# Reading a minibinder's interface with a Halogranum DUF4397 protein

One lysine, on a loop of a DUF4397 domain-containing protein from Halogranum, offers a binder its charge, its greasy stem and its backbone. That protein is our target, and the starting 70-residue minibinder uses all three.

Target sequence: MPETTQIRIGHCCPDTAGVDVYLDDDRAFDNVTFGNVSEYASLQPGTYDVAITPNGEERSAALVDETLTLERGEDYTVLATGFSDDIQPLVLTDENGTVPQGKCHARFVHCSPDAQKVDVRTTDGQTLFENVGFRKTSNYEPVDAGTYDLEVCWAGTDNVVVELPNCEFNGGETCTVFGVDTAKSLGAIVTRDAGSPAAKGAGKRGRAY

Starting binder: MTNEEFARELLARTGNSFLQHWRVDKAEKGRSGKEQQALWRAFFLARQKYNDENGPSEAYVHYPGEEPEE

A model of the two together, with the target as the first chain:
């Protein structure tokens, strides 16, 4: 079988209603709302005209209309970012390789349109991501598997702006933490990325169906 | 009820949290995209005023995934 590509959509526009996303003329994603990230859709590799519209509107009402080339074997997260008067796509390539047992490969993406650059660290003093600004992503970093309370600081300071509780970095998985919302309402969206094995939770829960 | 009155009442009742986004999404059902955006904009402005009066909101961590289904 030919190898495909995957794409998912995230909505990081804190003042914008739900959006639909067209790939060429097909409405591939319906009503992605602020703070949510869709499931991956599998596609053939190729070049697509990507249009982001207000939910329920036709493609001609696009807020964003961009050409995107999707490569074979790659997985993508496309974010709507910014305030409603300056919506722009941010295209991320998602790590889909094997992660060693006991590690999570974690990435931080700054999607807060009015927040300064940030550093992200664990409460025990490990800096995980440095100097990440709006519409920028860190690299994936290997982190010991576990559940962490993360501290978001203005970059280069010890000034903790917000603590993000109970961020789960699961072993053998890739994940992304999206810093979202306004500077005064900072929050996070945490996703499992492509390549994360789904079966890790099944053994822990033990439920046969 | 105007969009502004809806937003103020919602915030006064429950505070500024991620859960309120879900309630706004429900309230906009059946509206056109332009009407949905007007509601969402009113909610956003009310949130800014709420934070100006009450200080920054507590952080939230959200895990998008499958909705619970019976």
């Amino acid at each position: 079988m030919p190898e495909t590509t995957q794409i998912r959509i995230g909505h990081c526009c804190p003042d914008t209603a739900g959006v639909d996303v067209y790939l060429d003329d097909d409405r591939a994603f319906d009503n992605v709302t602020f703070g949510n990230v869709s499931e991956y859709a599998s596609l053939q590799p190729g070049t697509y005209d990507v249009a982001i519209t207000p939910n329920g509107e036709e493609r001609s009402a696009a807020l964003v209309d961009e050409t995107l080339t999707l490569e074979r074997g790659e997985d993508y997260t496309v974010l709507a970012t910014g305030f409603s008067d300056d919506i722009q796509p941010l295209v991320l390539t998602d790590e889909n390789g094997t992660v060693p047992q006991g590690k999570c490969h974690a990435r931080f993406v700054h999607c807060s349109p009015d927040a300064q650059k940030v550093d992200v660290r664990t409460t025990d003093g490990q800096t995980l991501f440095e100097n990440v600004g709006f519409r920028k992503t860190s690299n994936y970093e290997p982190v010991d598997a576990g559940t962490y309370d993360l501290e978001v600081c203005w970059a280069g300071t010890d000034n903790v702006v917000v603590e993000l509780p109970n961020c789960e970095f699961n072993g053998g998985e890739t994940c992304t933490v999206f810093g979202v919302d306004t500077a005064k309402s900072l929050g996070a969206i945490v996703t499992r990325d492509a390549g994360s094995p789904a079966a890790k939770g099944a053994g822990k829960r033990g439920r046969a169906y | 009820m105007t969009n502004e009155e809806f937003a103020r009442e919602l915030l006064a009742r429950t505070g500024n949290s991620f859960l309120q986004h879900w309630r706004v999404d429900k309230a906009e059902k059946g509206r056109s995209g332009k009407e949905q955006q007007a509601l969402w904009r009113a909610f956003f402005l009310a949130r800014q005023k709420y934070n100006d009066e009450n200080g920054p909101s507590e952080a939230y961590v959200h895990y998008p995934g499958e909705e619970p289904e019976e």

Every structure and change in binding here is computed, not measured. The binder lays helix 3 across target loops, including the one bearing Lys184, and pairs a short strand with target Ala188 and Val190. Each variant is compared with the parent, the best design so far.

## R47L

Would R47L bind more weakly than the parent, or more strongly? Much more weakly, the prediction says. Binder Arg47, on helix 3, forms a salt bridge with target Asp181 and a hydrogen bond with Ser185. Leucine can make neither, which probably explains why the variant finds no reliable binding position.

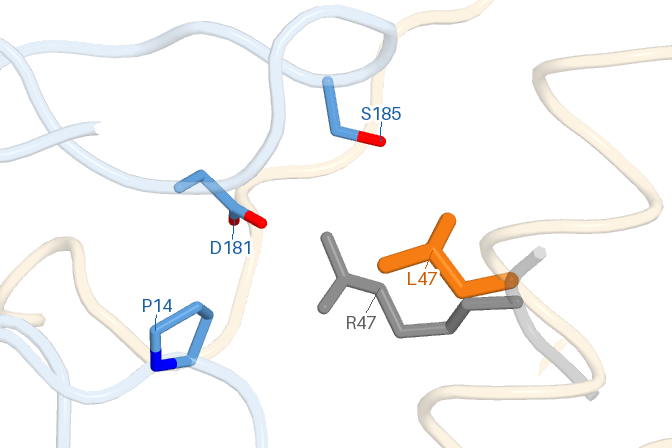
R47L laid onto the parent's pose near target Asp181 and Ser185, with the old side chain gray, the new one orange and target residues blue. Each close-up shows one of several predicted models, with close polar atoms joined by dashes; a bond that most other predictions lack is treated as absent in the text.

## E66D

Could E66D weaken the interaction? Unlikely; predicted binding stays similar. Glu66, in the binder's tail, has no lasting partner, and the shorter aspartate only grazes target Lys204, so little seems at stake.

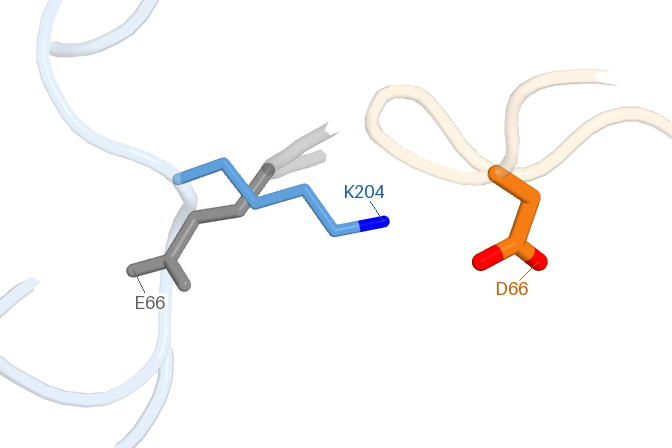
E66D near target Lys204, with the old binder laid onto the new pose.

## D25V/S57K/Y63K/P64K

Does D25V/S57K/Y63K/P64K improve the fit? No, modelled binding is about unchanged. Binder Lys63 and Lys64, just past the strand, gain salt bridges to target Glu168 and Glu39. But binder positions 25, 57 and 63 give up hydrogen bonds, including the backbone link to target Lys184. Gains and losses may cancel.

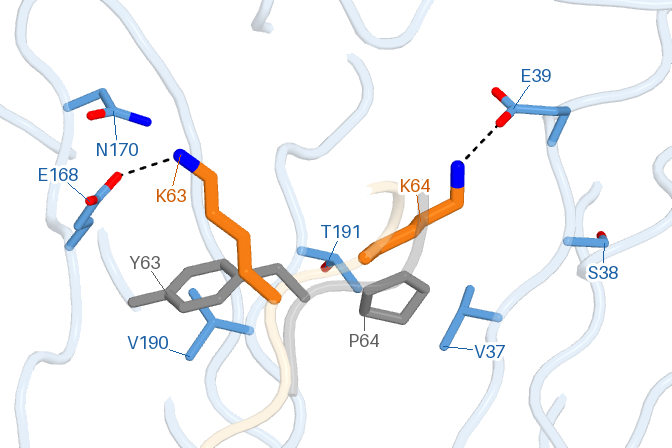
P64K and Y63K near target Glu39, Glu168 and Val190.

## Q36L/R47S/V61Y

Would Q36L/R47S/V61Y bind more weakly or more strongly? Far more weakly, by prediction, and no dependable pose emerges. Losing binder Arg47 could suffice, as it did before. Yet Gln36 on helix 3 and Val61 on the strand change too, so we cannot apportion blame.

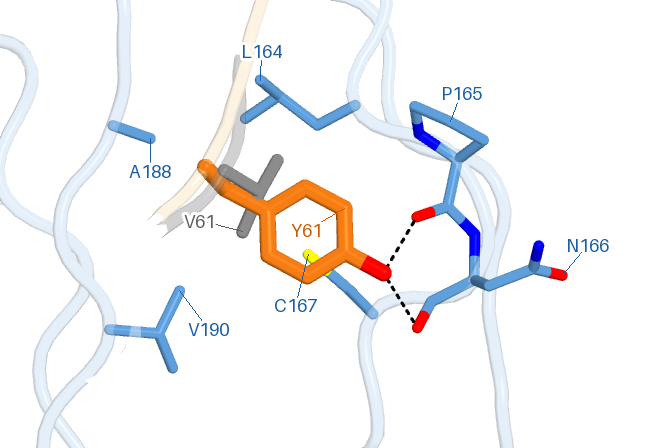
V61Y near target Leu164, Pro165 and Cys167.

## K34N/Q36N/P56W/H62W

Could K34N/Q36N/P56W/H62W weaken the interaction? Yes, it is predicted to. The helix 3 swaps stay marginal, while binder Trp56 spreads onto target Val161 and Ala183. On the binder's strand, Trp62 keeps the backbone pairing but exchanges histidine's contacts with target Asn36 and Ile189 for Gly35 and Gly206. The contacts don't clearly explain the decline.

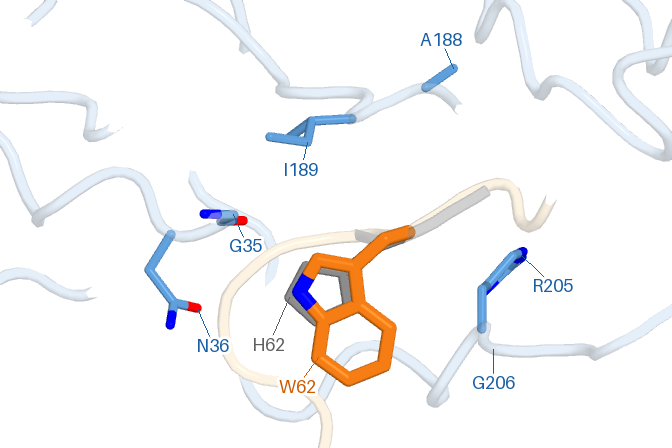
H62W near target Gly35, Asn36, Ile189 and Gly206.

## R47K/A59K/V61K

Does R47K/A59K/V61K improve complementarity? No, computed binding worsens. Binder Lys47 keeps the salt bridge to target Asp181 but loses Ser185. Lys59 still touches target Val162, while Lys61 trades valine's packing around Leu164 for hydrogen bonds to target backbone. Either loss could matter, since lysine has fewer hydrogen-bond donors than arginine and suits a greasy patch less than valine.

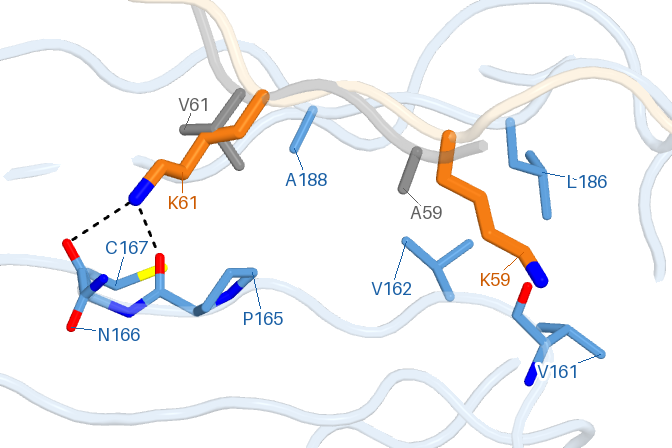
V61K and A59K near target Val162, Pro165 and Asn166.

## D25S/S32N/V61F

Would D25S/S32N/V61F bind more weakly or more strongly? More weakly, we expect. Binder Ser25 lets go of target Thr33, and position 32 has no steady partner either way. Binder Phe61 leaves target Leu164, Pro165 and Cys167 for Ala188 and Val190, perhaps because a ring cannot fit where valine sits.

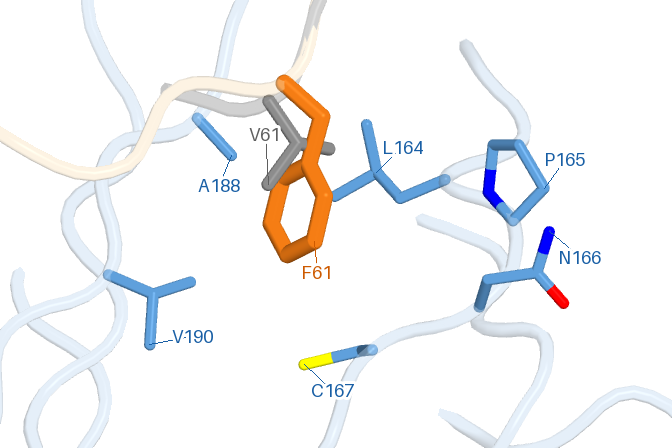
V61F near target Leu164, Cys167, Ala188 and Val190.

## W22R

Could W22R weaken the interaction? Unlikely; it is predicted to strengthen it. Trp22, on the binder's helix 2, has no stable target contact, whereas arginine hydrogen-bonds to the backbone of target Phe34. That long, flexible donor may explain the gain, although the hydrogen bond from binder Arg47 to target Ser185 drops out. This variant becomes the parent.

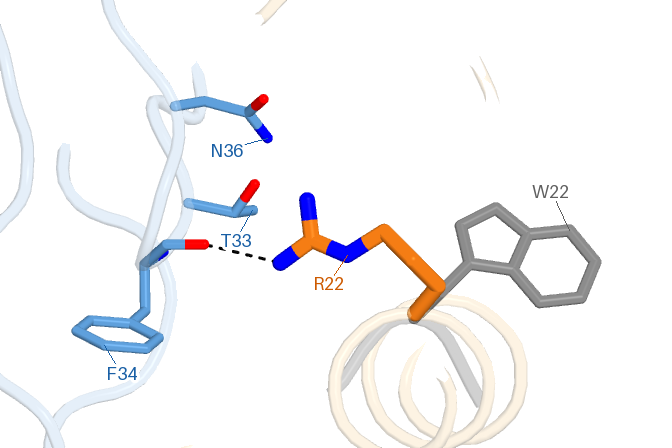
W22R near target Thr33, Phe34 and Asn36.

## F44Y/A59L/Y63E

Does F44Y/A59L/Y63E improve the fit? No, predicted binding worsens sharply. Binder Tyr44 keeps phenylalanine's neighbors, target Asp15, Phe83 and Thr182, but may bury its hydroxyl at a cost. Binder Leu59 shifts from target Val162 to Leu164, and Glu63 replaces tyrosine's packing and hydrogen bonds with a salt bridge to target Arg192. The backbone link to target Lys184 also goes, leaving several suspects.

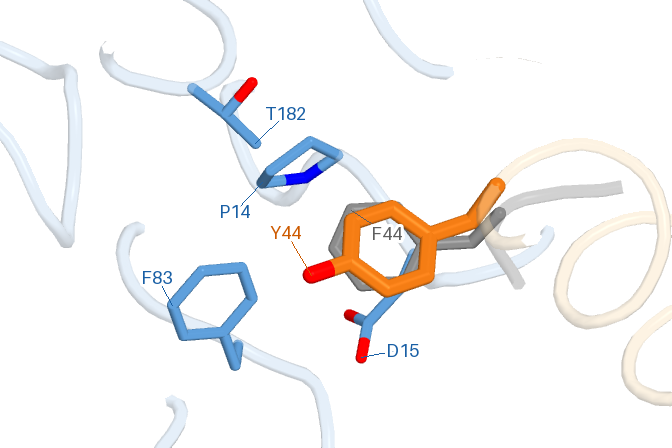
F44Y near target Asp15, Phe83 and Thr182.

## E58K/Y60L/E66D/E69F

Would E58K/Y60L/E66D/E69F bind more weakly or more strongly? More weakly, in the model. Tyr60, on the binder's strand, rests against target Val180, Asp181 and Gly187 and hydrogen-bonds to Asp181. Leucine keeps only the backbone pairing, a plausible cause. Binder position 66 also loses target Arg205, which it touches in this parent, while 58 and 69 remain peripheral.

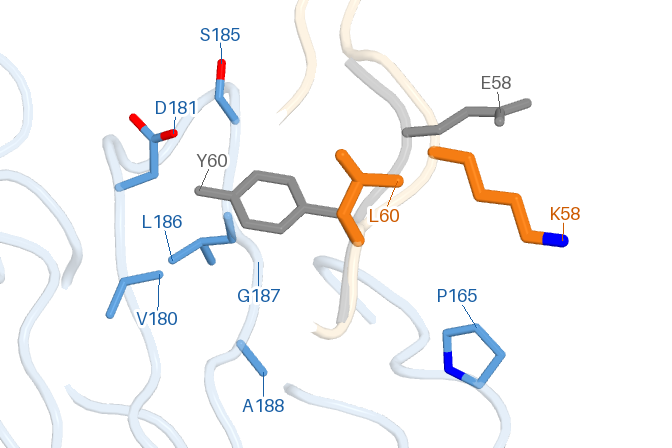
Y60L and E58K near target Pro165, Val180, Asp181 and Gly187.

## R22M/Y60L/P64L/P68L

Could R22M/Y60L/P64L/P68L weaken the interaction? Yes, severely, according to the prediction. Binder Leu60 again sheds tyrosine's side-chain contacts, and Met22 cannot replace arginine's hydrogen bond to target Phe34. In the binder's tail, Leu64 loses target Asn36 and Ile189 but gains a backbone bond to Val190, and Leu68 finds no partner. Several losses probably add up.

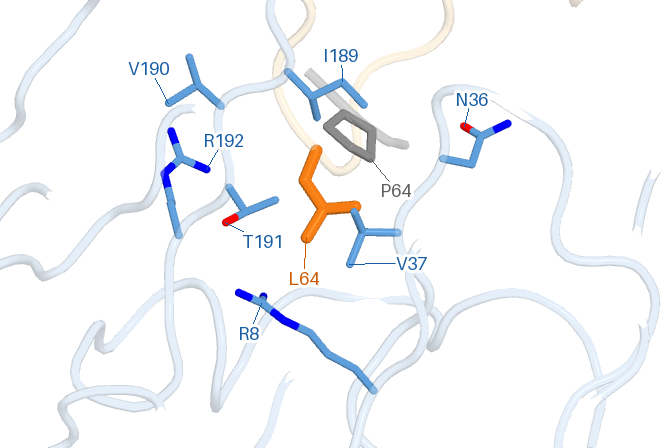
P64L near target Val37, Val190 and Thr191.

## D25N/E28L/N51Q/A59S

Does D25N/E28L/N51Q/A59S improve complementarity? Yes, computed binding improves. Binder Gln51, on helix 3, is longer than asparagine and recovers a hydrogen bond to the backbone of target Lys184, while binder Arg47 regains Ser185. The other swaps change few contacts, though two remove negative charge facing an acidic target. Either effect could help, and all four swaps pass into the new parent.

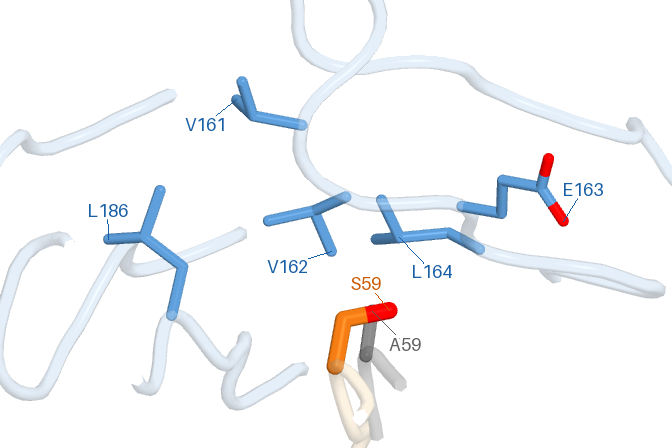
A59S near target Val162, Glu163 and Leu164.

## Q51E

Would Q51E bind more weakly or more strongly? Much more weakly, the modelling suggests. Binder Glu51 still touches target Lys184 and Ser185, but its side chain cannot donate a hydrogen bond as the amide of glutamine or asparagine can. Binder Arg47 and Ser57 also lose their hydrogen bonds to that loop. Despite the lysine nearby, this spot seems to prefer a neutral donor.

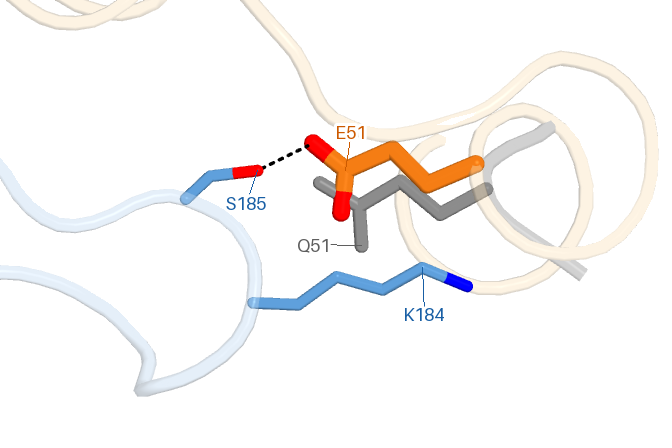
Q51E beside target Lys184 and Ser185.

## H62Y/E66Q/E67K

Could H62Y/E66Q/E67K weaken the interaction? Unlikely; the prediction is stronger binding. Binder Tyr62 keeps the strand pairing but drops histidine's hydrogen bond to target Asn36. In the binder's tail, Gln66 stays free and Lys67 settles against target Tyr209. That contact or the reduced negative charge may contribute, and the trio carries forward together.

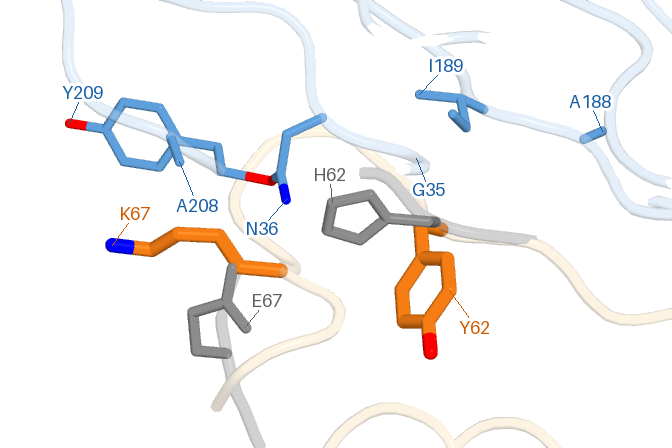
H62Y and E67K near target Asn36, Ala188 and Tyr209.

## Q51Y/D52E/S59F

Does Q51Y/D52E/S59F improve the fit? No, predicted binding worsens. Binder Phe59 spreads over target Leu164 and Leu186 through Ala188, but loses serine's hydrogen bond to the Glu163 backbone. Binder Tyr51 gives up its hydrogen bonds, and Glu52 loses the salt bridge to target Lys184. The added packing apparently cannot repay those losses.

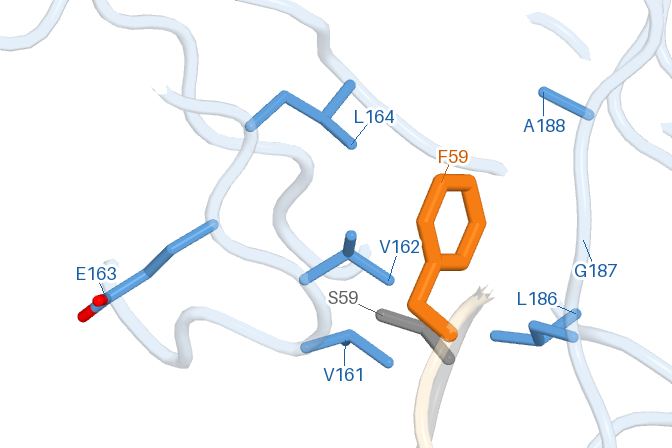
S59F near target Val162, Leu164, Leu186 and Ala188.

## What does this target want?

The best design carries W22R/D25N/E28L/N51Q/A59S/H62Y/E66Q/E67K and is predicted to bind far better than the start, with a confidently modelled interface.

Final binder: MTNEEFARELLARTGNSFLQHRRVNKALKGRSGKEQQALWRAFFLARQKYQDENGPSESYVYYPGQKPEE

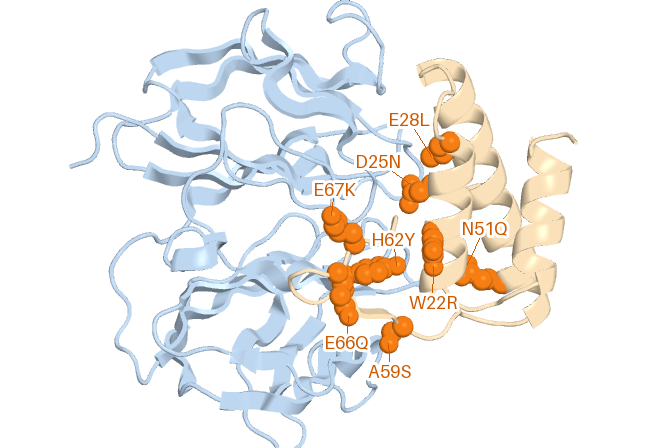
The final complex, with the target pale blue, the binder pale orange and side chains that differ from the start as orange spheres.

The predictions favor a polar grip on the target loop from Asp181 to Ser185: binder Arg47 for Asp181, a neutral amide at 51 for Lys184 and Ser185, and Asp52 for the lysine's charge. Further back along helix 3, binder Trp40 and Phe44 lay aromatic rings over the target around Pro14 and Asp15.

They also favor keeping the binder's strand paired with target Ala188 and Val190, with a small residue at 59, tyrosine at 60 to reach target Asp181, and a compact hydrophobe at 61, though these positions change only alongside others. Arginine at binder 22 helps on its own, but its hydrogen bond is absent from the final model. Less negative charge on helix 2 and the tail accompanies the other gains.

The clearest things to avoid are leucine at binder 47 and an acid at 51. Extra bulk at 59 or 61 is suspect too, and new salt bridges bring no predicted gain in the variants that give up hydrogen bonds along the way.